# Engineering a nanobody against Caenorhabditis elegans tbc-8

The nanobody covered a helical surface of the Rab GTPase-activating protein tbc-8, where acidic and basic side chains lay alongside an exposed phenylalanine. All structures and outcomes described here were computed predictions, and none was tested experimentally.

Target sequence: INTKEVRRMAWPYLLGLFEWNESPESRLEQFTSQYWQDIEEWRVLEAEVRRRDEEAFRAARARKAASPVREESCDVFEDPNEPTCSQHYDRENLITLFRANLHRIDKDVERCDRNLMFFSNKDNLESLRRVMYTYVRRNLEEGYTQGMCDLLAPLLVTFEDEALTLECFSLLMLRQRGKFPQRPGMSKCLLNLRSLIQVVDPQIYALISDIDYAQALSFAFRWFLLDFKRELSYECTYKVWEVIWAAQ

Starting nanobody: EVQLVESGGRLVRTGGSLRLSCAASGFTFDWYAMGWFRQAPGKEREVVAAISRSGDSTWHADFVKGRFTISRDNAKNTVYLQMNSLKPEDTAVYYCAADFLYGEDLYTPSAYDYWGQGTQVTVSS

A model of the two together, with the target as the first chain:
């Protein structure tokens, strides 16, 4: 029988954060210290992002009221949502890229698991936001992908420790990327599902065999992307995740 | 569930004053810019005023400038529209609307995420 206390102890080992013979106390202190240092760094960037949000509100006013001027600064051609840029950005480009990611995070956090009592508490919602901001700041080339909050939220509910949650989430994200190396991994999951359908229900297989398997099985795309998170209650999600993680 | 509930609409005489309120629930209010729109019979819905999520920046349409004032109270999850010197032309259904981080456009109704049911304001001559 799995309790929250047992999961807090076991999940870091299942995800590979600690070796099974490891006593992790000094590493936990290290994670916490680094986590708060990372927060201090990106809070400066976040403050600038929020100033730009206020300026964009003011600019929207000005744009509507002004004559139809087609003269745009070079910033028009530097859409912050388009470039997947390298690590050599100056501060202006860093702030622009970070702003785009924060907006995506903020939207998903606002909508993530709001029916769960844990997230009806605004402080816990802010914890989720801080961990996600920190992850994305560390991994800005990857950036935020829709659904990351769905994978992060159950870890935060279980650990109730932001630094530990971040480290375990980082390892979970590495496993997710391993499932889809070089982009064909999702195709493998869908092909395996099609083969299972062939064995289990030949009538359904016959219906889908004439069309592209990715189209026919697109309903399962989210299952494999989020490890069934949106399809199950938290308790069922925990059991599925523990099986997946143990099977390595 | 998201709710925006307007109140305060009623019949008033020309030159009168009225205060509309919009109570919000089901979302994190201080992450949204808020707007007031109005729709007169036979006309398209038009923006009246907008306010940034912090309340530090406001905008008012020229046809209400000096007469209407938008404000918000983030502790009470409420946005207000103070309407002074009312004219018969102000007769309309007034809607409040919420826009996450205000998006790119204060003016277009389709840019707003959530809408209230509206409250009727009628200004008699």
């Amino acid at each position: 029988i799995n309790t929250k206390e047992v999961r807090r102890m076991a999940w870091p080992y299942l995800l590979g954060l600690f070796e099974w013979n490891e006593s992790p106390e000094s590493r936990l202190e290290q994670f916490t210290s680094q986590y708060w240092q990372d927060i201090e760094e990106w809070r400066v960037l976040e403050a600038e992002v929020r100033r730009r949000d206020e300026e964009a509100f003011r600019a929207a006013r000005a744009r509507k009221a002004a004559s139809p001027v087609r003269e745009e600064s070079c910033d028009v051609f530097e859409d912050p949502n388009e470039p997947t840029c390298s690590q050599h950005y100056d501060r202006e480009n860093l702030i622009t890229l970070f702003r785009a990611n924060l907006h995506r995070i903020d939207k998903d956090v606002e909508r993530c698991d709001r029916n769960l009592m844990f997230f009806s508490n605004k402080d816990n919602l802010e914890s989720l936001r801080r961990v996600m901001y920190t992850y994305v700041r560390r991994n800005l080339e990857e950036g935020y992908t829709q659904g990351m909050c769905d994978l992060l939220a159950p870890l935060l509910v279980t650990f109730e420790d932001e630094a530990l949650t971040l480290e375990c989430f980082s390892l979970l994200m590495l496993r997710q990327r391993g499932k889809f190396p070089q982009r064909p991994g999702m195709s493998k999951c869908l092909l395996n599902l099609r083969s299972l359908i062939q064995v289990v229900d030949p009538q359904i297989y016959a219906l889908i065999s004439d069309i592209d398997y990715a189209q026919a099985l697109s309903f399962a795309f989210r299952w494999f992307l989020l490890d069934f998170k949106r399809e199950l209650s938290y308790e069922c999600t925990y059991k599925v995740w523990e099986v997946i993680w143990a099977a390595q | 569930e998201v709710q925006l509930v307007e109140s305060g609409g009623r019949l008033v005489r020309t030159g009168g004053s009225l205060r509309l309120s919009c109570a919000a629930s089901g979302f994190t209010f201080d992450w949204y810019a808020m707007g007031w729109f109005r729709q007169a019979p036979g006309k398209e819905r038009e923006v009246v005023a907008a306010i940034s999520r912090s309340g530090d920046s406001t905008w008012h349409a020229d046809f209400v400038k000096g007469r209407f004032t938008i404000s918000r109270d983030n502790a009470k999850n409420t946005v207000y529209l103070q309407m002074n010197s009312l004219k018969p032309e102000d007769t309309a259904v007034y809607y409040c609307a919420a826009d996450f981080l205000y998006g790119e456009d204060l003016y277009t109704p389709s840019a707003y995420d959530y809408w209230g049911q509206g409250t009727q304001v009628t200004v008699s001559s």

Residues are numbered sequentially along each chain, not by an antibody scheme. Initially, the binder's CDR1 loop lay against target Arg50, Asp106 and Glu110, CDR2 against Glu54, Phe57 and Arg61, and CDR3 across both regions. Each variant was compared with the best design so far, called the template.

1. Once Ala33Thr, Arg53Trp and Leu101Ser were made, the binder was predicted to grip the target more tightly than the starting design. Binder Arg53 in CDR2 had sat near the like charge of target Arg50. Tryptophan instead packed against that arginine and hydrogen-bonded to its backbone and to target Glu54. Binder Thr33 rested on target Phe57, which alanine had only grazed, while position 101 made no lasting contact before or after. Relief of repulsion plausibly helped, although no mutation was isolated. This variant became the template.

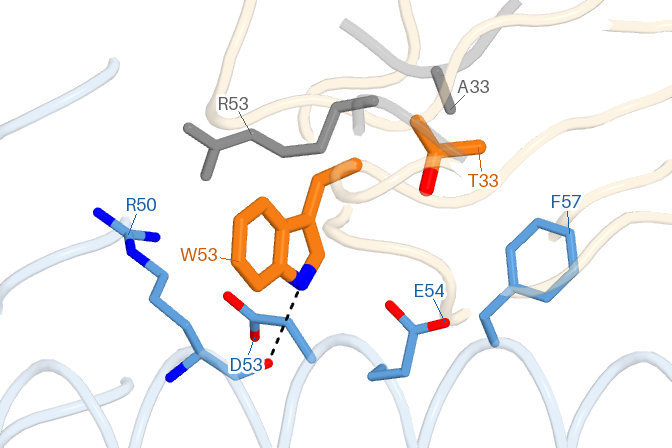
Arg53Trp and Ala33Thr, with old side chains in gray, new ones in orange, and target Arg50, Asp53, Glu54 and Phe57 in blue. Here and below, any dashes link polar atoms that lie close in one sampled model; the description keeps to bonds found in a majority of the models.

2. With Thr33Ala and Asp56Gly in place, the modelled binder underperformed the template. Binder Ala33 still met target Phe57, and Gly56 removed a negative charge near target Glu54, but binder Tyr32 and Phe100 lost their hold on target Glu110. Either the smaller residue at 33 or a more flexible CDR2 could have been responsible. Neither mutation was kept.

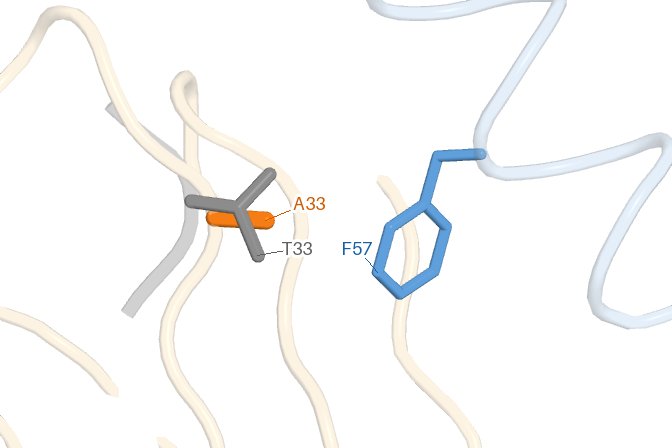
Thr33Ala beside target Phe57.

3. Thr33Val was evaluated next and gave a looser predicted binder than the template. Valine resembles threonine in shape and still packed against target Phe57, but CDR1 exchanged contacts with target Glu110, Arg114 and Glu126 for others. The hydroxyl may have helped position the loop in this template, and threonine stayed.

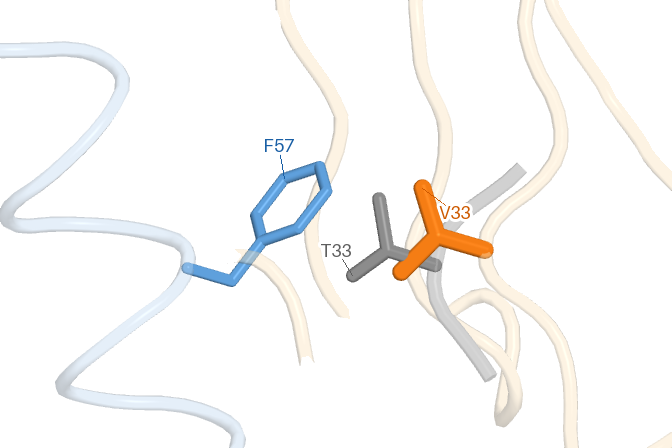
Thr33Val beside target Phe57.

4. Once Thr28Arg, Thr33Ala and Phe100Trp were made, the binder was expected to hold the target more tightly than the template. In CDR1, Thr28 had hydrogen-bonded to target Glu110, Glu126 and Arg129. The longer arginine formed a salt bridge with target Asp106 and a hydrogen bond to Tyr133, despite lying near Arg129. In CDR3, position 100 moved from target Lys107 and Glu110 to Arg99, Leu102, His103 and Asp106, hydrogen-bonding to the last. Binder Ala33 made no steady contact. The new polar bonds may have outweighed that loss, and all three mutations were carried forward.

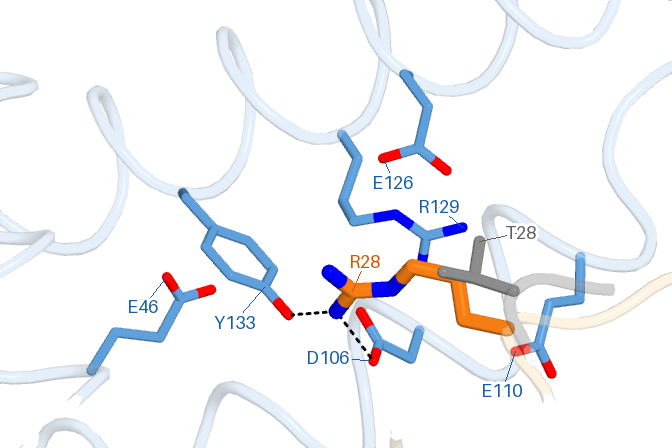
Thr28Arg with target Asp106, Glu110, Glu126, Arg129 and Tyr133.

5. With Trp100Phe and Ser101Asp in place, the binder was predicted to fall short of the template. Binder Phe100 retained target Arg99 and His103 but lost Leu102 and Asp106. Binder Asp101 gained a salt bridge with target Arg99 while giving up serine's hydrogen bond to target Asp53. Placing a carboxylate near that acid may have been costly, though this was not tested alone. The template stood.

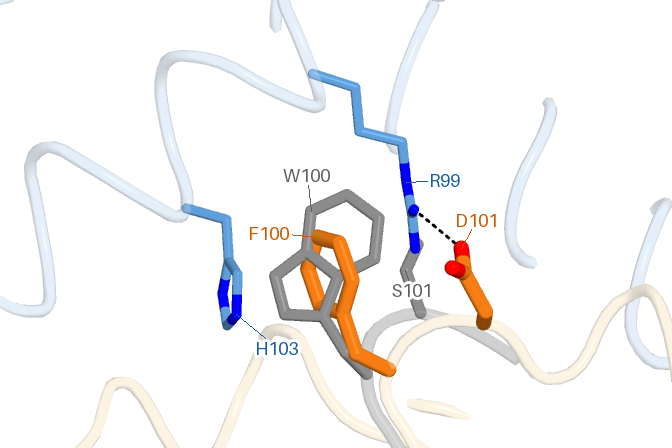
Trp100Phe and Ser101Asp near target Arg99 and His103, with the old binder laid onto the new pose.

6. Trp100Phe with Tyr107Trp gave a binder computed to be about as tight as the template. Binder Phe100 touched only target Lys107. Further along CDR3, Trp107 traded a hydrogen bond to the backbone of target Ala60 for broader packing across Ala60, Arg61 and Lys64. Gains and losses may have cancelled, and neither mutation was adopted.

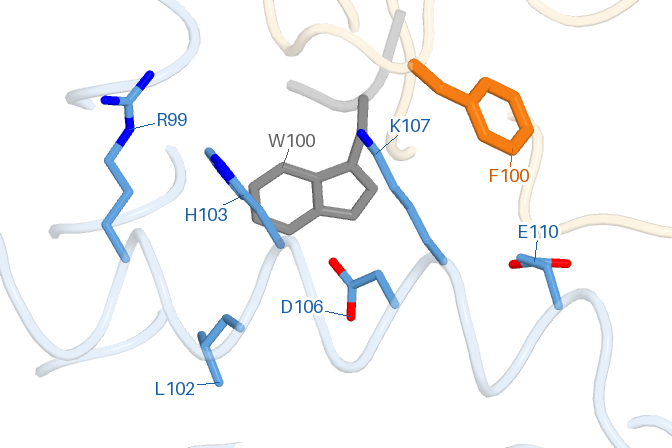
Trp100Phe with target Arg99, Leu102, His103, Asp106, Lys107 and Glu110.

7. Once Trp31Phe was made, the predicted grip was about that of the template. The smaller CDR1 ring lay against target Glu46 and Arg50 as tryptophan had, suggesting that this packing did not require an indole. Binder Arg28 lost its salt bridge, while CDR3 added contacts with target Ala60 and Arg63. The template was retained.

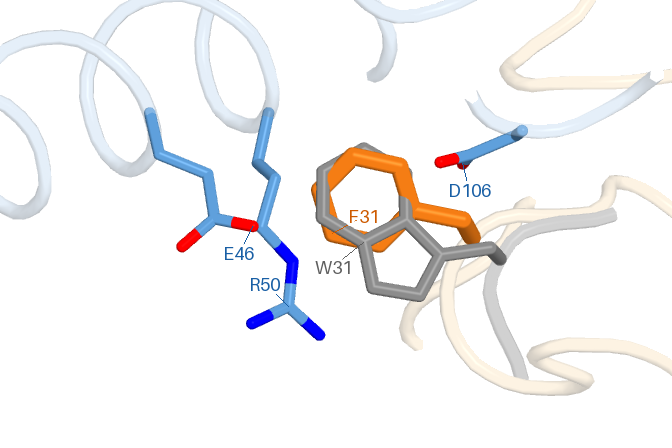
Trp31Phe with target Glu46, Arg50 and Asp106.

8. With Ala50Ser, Trp100Phe and Leu106Phe in place, the modelled binder matched the template. Binder Ser50 stayed on target Phe57 and added a hydrogen bond to Arg61. Binder Phe106 lay on target Ala60, Arg61 and Lys64, whereas leucine had met Phe57. Against these additions, binder position 100 lost its hydrogen bond to target Asp106, and binder Arg28 lost its salt bridge there. None of the mutations was kept.

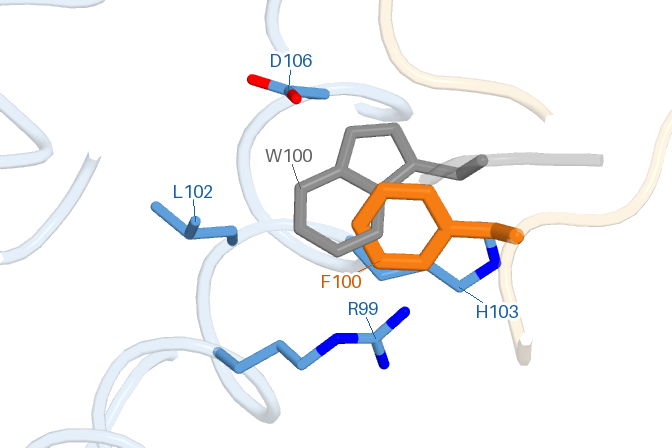
Trp100Phe with target Arg99, Leu102, His103 and Asp106.

9. Trp31Tyr and Ala98Arg were evaluated together and gave a slightly tighter predicted binder than the template. Binder Tyr31 hydrogen-bonded to target Glu46 and packed against Arg50, Asp106 and Arg129. In CDR3, Arg98 formed a salt bridge with target Glu110, where alanine had made no stable contact. The pose also shifted, and binder Arg28 switched its salt bridge from target Asp106 to Glu126. The small gain could have come from either mutation, and both entered the template.

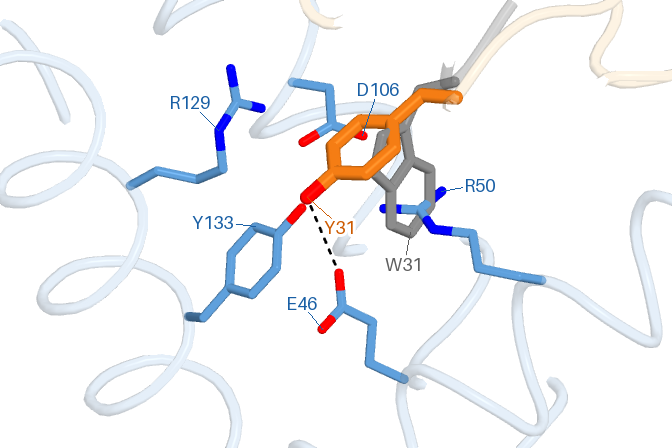
Trp31Tyr with target Glu46, Arg50, Asp106, Arg129 and Tyr133.

10. Once Tyr31Arg, Arg98Ala and Trp100Phe were made, the binder was expected to grip about as tightly as the template. Binder Arg31 paired with target Glu46 but also approached the positive charges of Arg50 and Arg129, which probably offset the attraction. Binder Ala98 gave up the bridge to target Glu110, while position 100 moved from target Lys107 to pack against that glutamate. The template was unchanged.

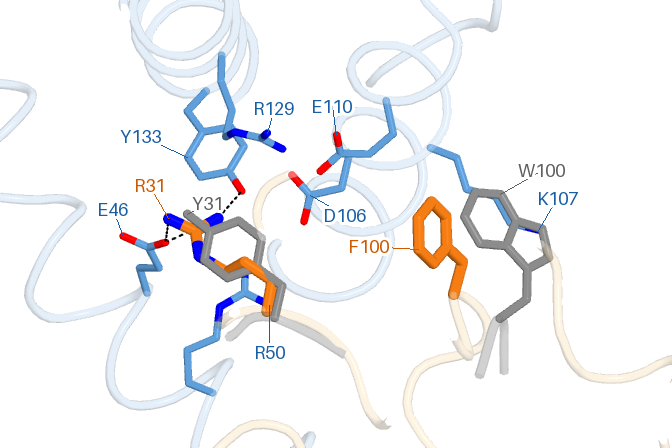
Tyr31Arg and Trp100Phe with target Glu46, Arg50, Lys107, Glu110 and Arg129.

11. With Tyr31Trp, His60Tyr and Trp100Glu in place, predicted binding was level with that of the template. Binder Trp31 packed against target Glu46 and Arg50 without tyrosine's hydrogen bond, and framework position 60 made no steady contact with either side chain. Binder Glu100 replaced packing against target Lys107 with a salt bridge to it, suggesting that complementary charge could stand in for a ring. The variant was set aside.

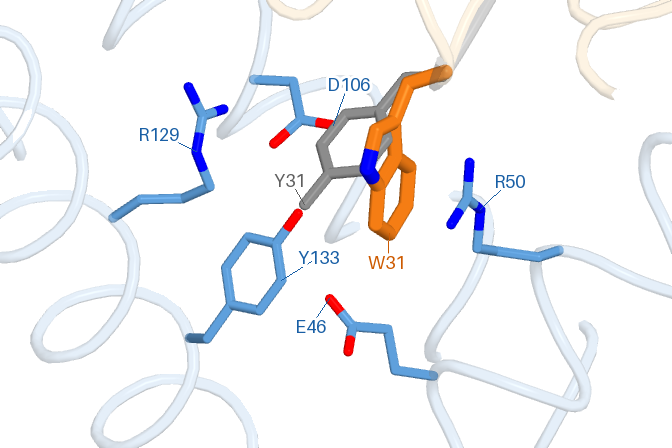
Tyr31Trp with target Glu46, Arg50, Asp106, Arg129 and Tyr133.

12. Leu106Phe alone gave a binder computed to be about as tight as the template. Both side chains covered target Phe57, Ala60 and Arg61, so leucine apparently supplied enough nonpolar surface for this patch. It was retained.

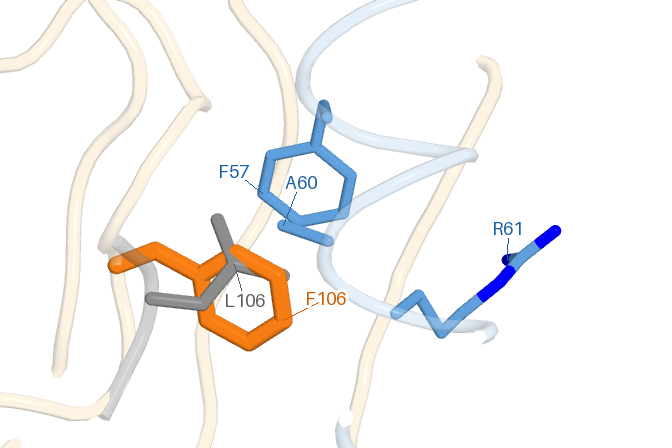
Leu106Phe with target Phe57, Ala60 and Arg61.

13. Once Tyr107Gln was made, the binder was predicted to hold the target about as firmly as the template. Tyrosine had packed against target Ala60 and Lys64 and hydrogen-bonded to the Ala60 backbone, whereas glutamine merely brushed target Arg63. Either those contacts mattered little or new ones compensated, such as a backbone hydrogen bond between binder Gly103 and target Phe57. Tyrosine stayed.

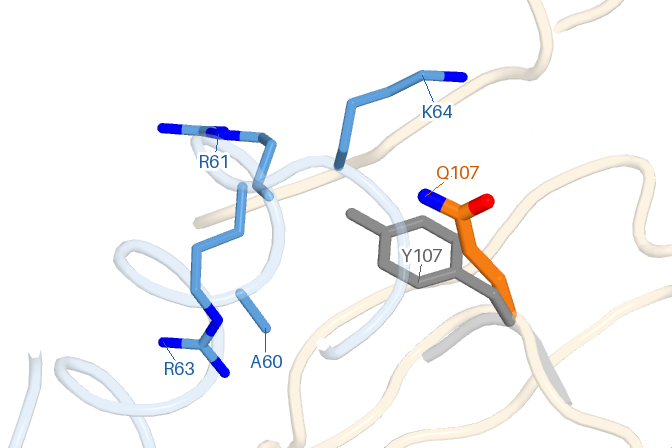
Tyr107Gln with target Ala60, Arg61, Arg63 and Lys64.

14. With Phe27Tyr in place, the modelled binder performed much like the template. Either CDR1 ring rested against target Glu110, and the added hydroxyl found no partner on the target. The mutation was not adopted.

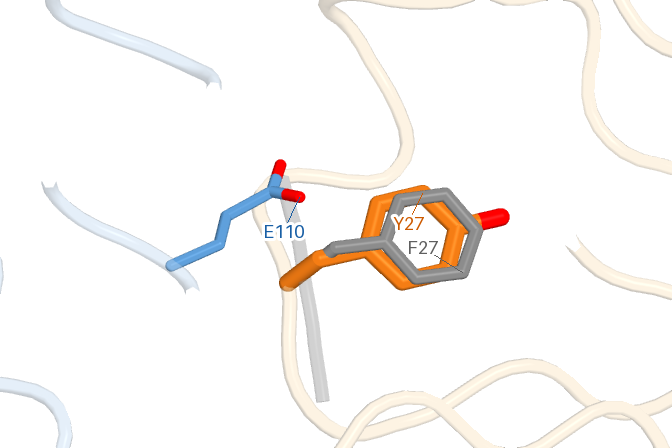
Phe27Tyr beside target Glu110.

The best design was variant 9, which differed from the start by Thr28Arg, Trp31Tyr, Arg53Trp, Ala98Arg, Phe100Trp and Leu101Ser. It was predicted to bind far better than the starting nanobody, and its interface was modelled with confidence.

Final nanobody: EVQLVESGGRLVRTGGSLRLSCAASGFRFDYYAMGWFRQAPGKEREVVAAISWSGDSTWHADFVKGRFTISRDNAKNTVYLQMNSLKPEDTAVYYCARDWSYGEDLYTPSAYDYWGQGTQVTVSS

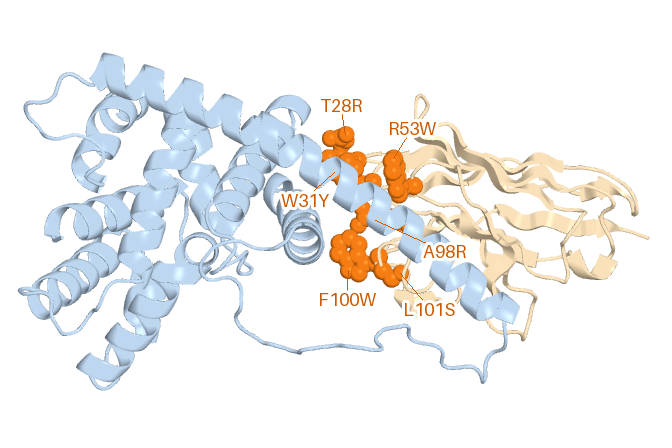
The final complex, with the target in pale blue, the binder in pale orange and side chains that differ from the start as orange spheres.

Against this target, the predictions favored aromatic side chains beside basic residues and hydrogen-bond donors beside acidic ones. Binder Trp53 and Tyr31 packed against target Arg50, and binder Trp100 against target Lys107. Binder Arg28 and Arg98 paired with target Glu126 and Glu110, respectively. These residues arrived in groups, so their individual contributions remained uncertain. The interface also rested on binder Ser52, Ser54 and Ser57 bonding to target Glu54, and on binder Ala50, Trp59 and Leu106 covering the patch formed by target Phe57 and Arg61.

The predictions tolerated other rings at binder positions 27 and 31, phenylalanine at 106, glutamine at 107 and, in some combinations, phenylalanine or glutamate at 100. They disfavored valine in place of threonine at 33. Less certainly, because the changes were not isolated, they argued against arginine at 53, glycine at 56 and aspartate at 101.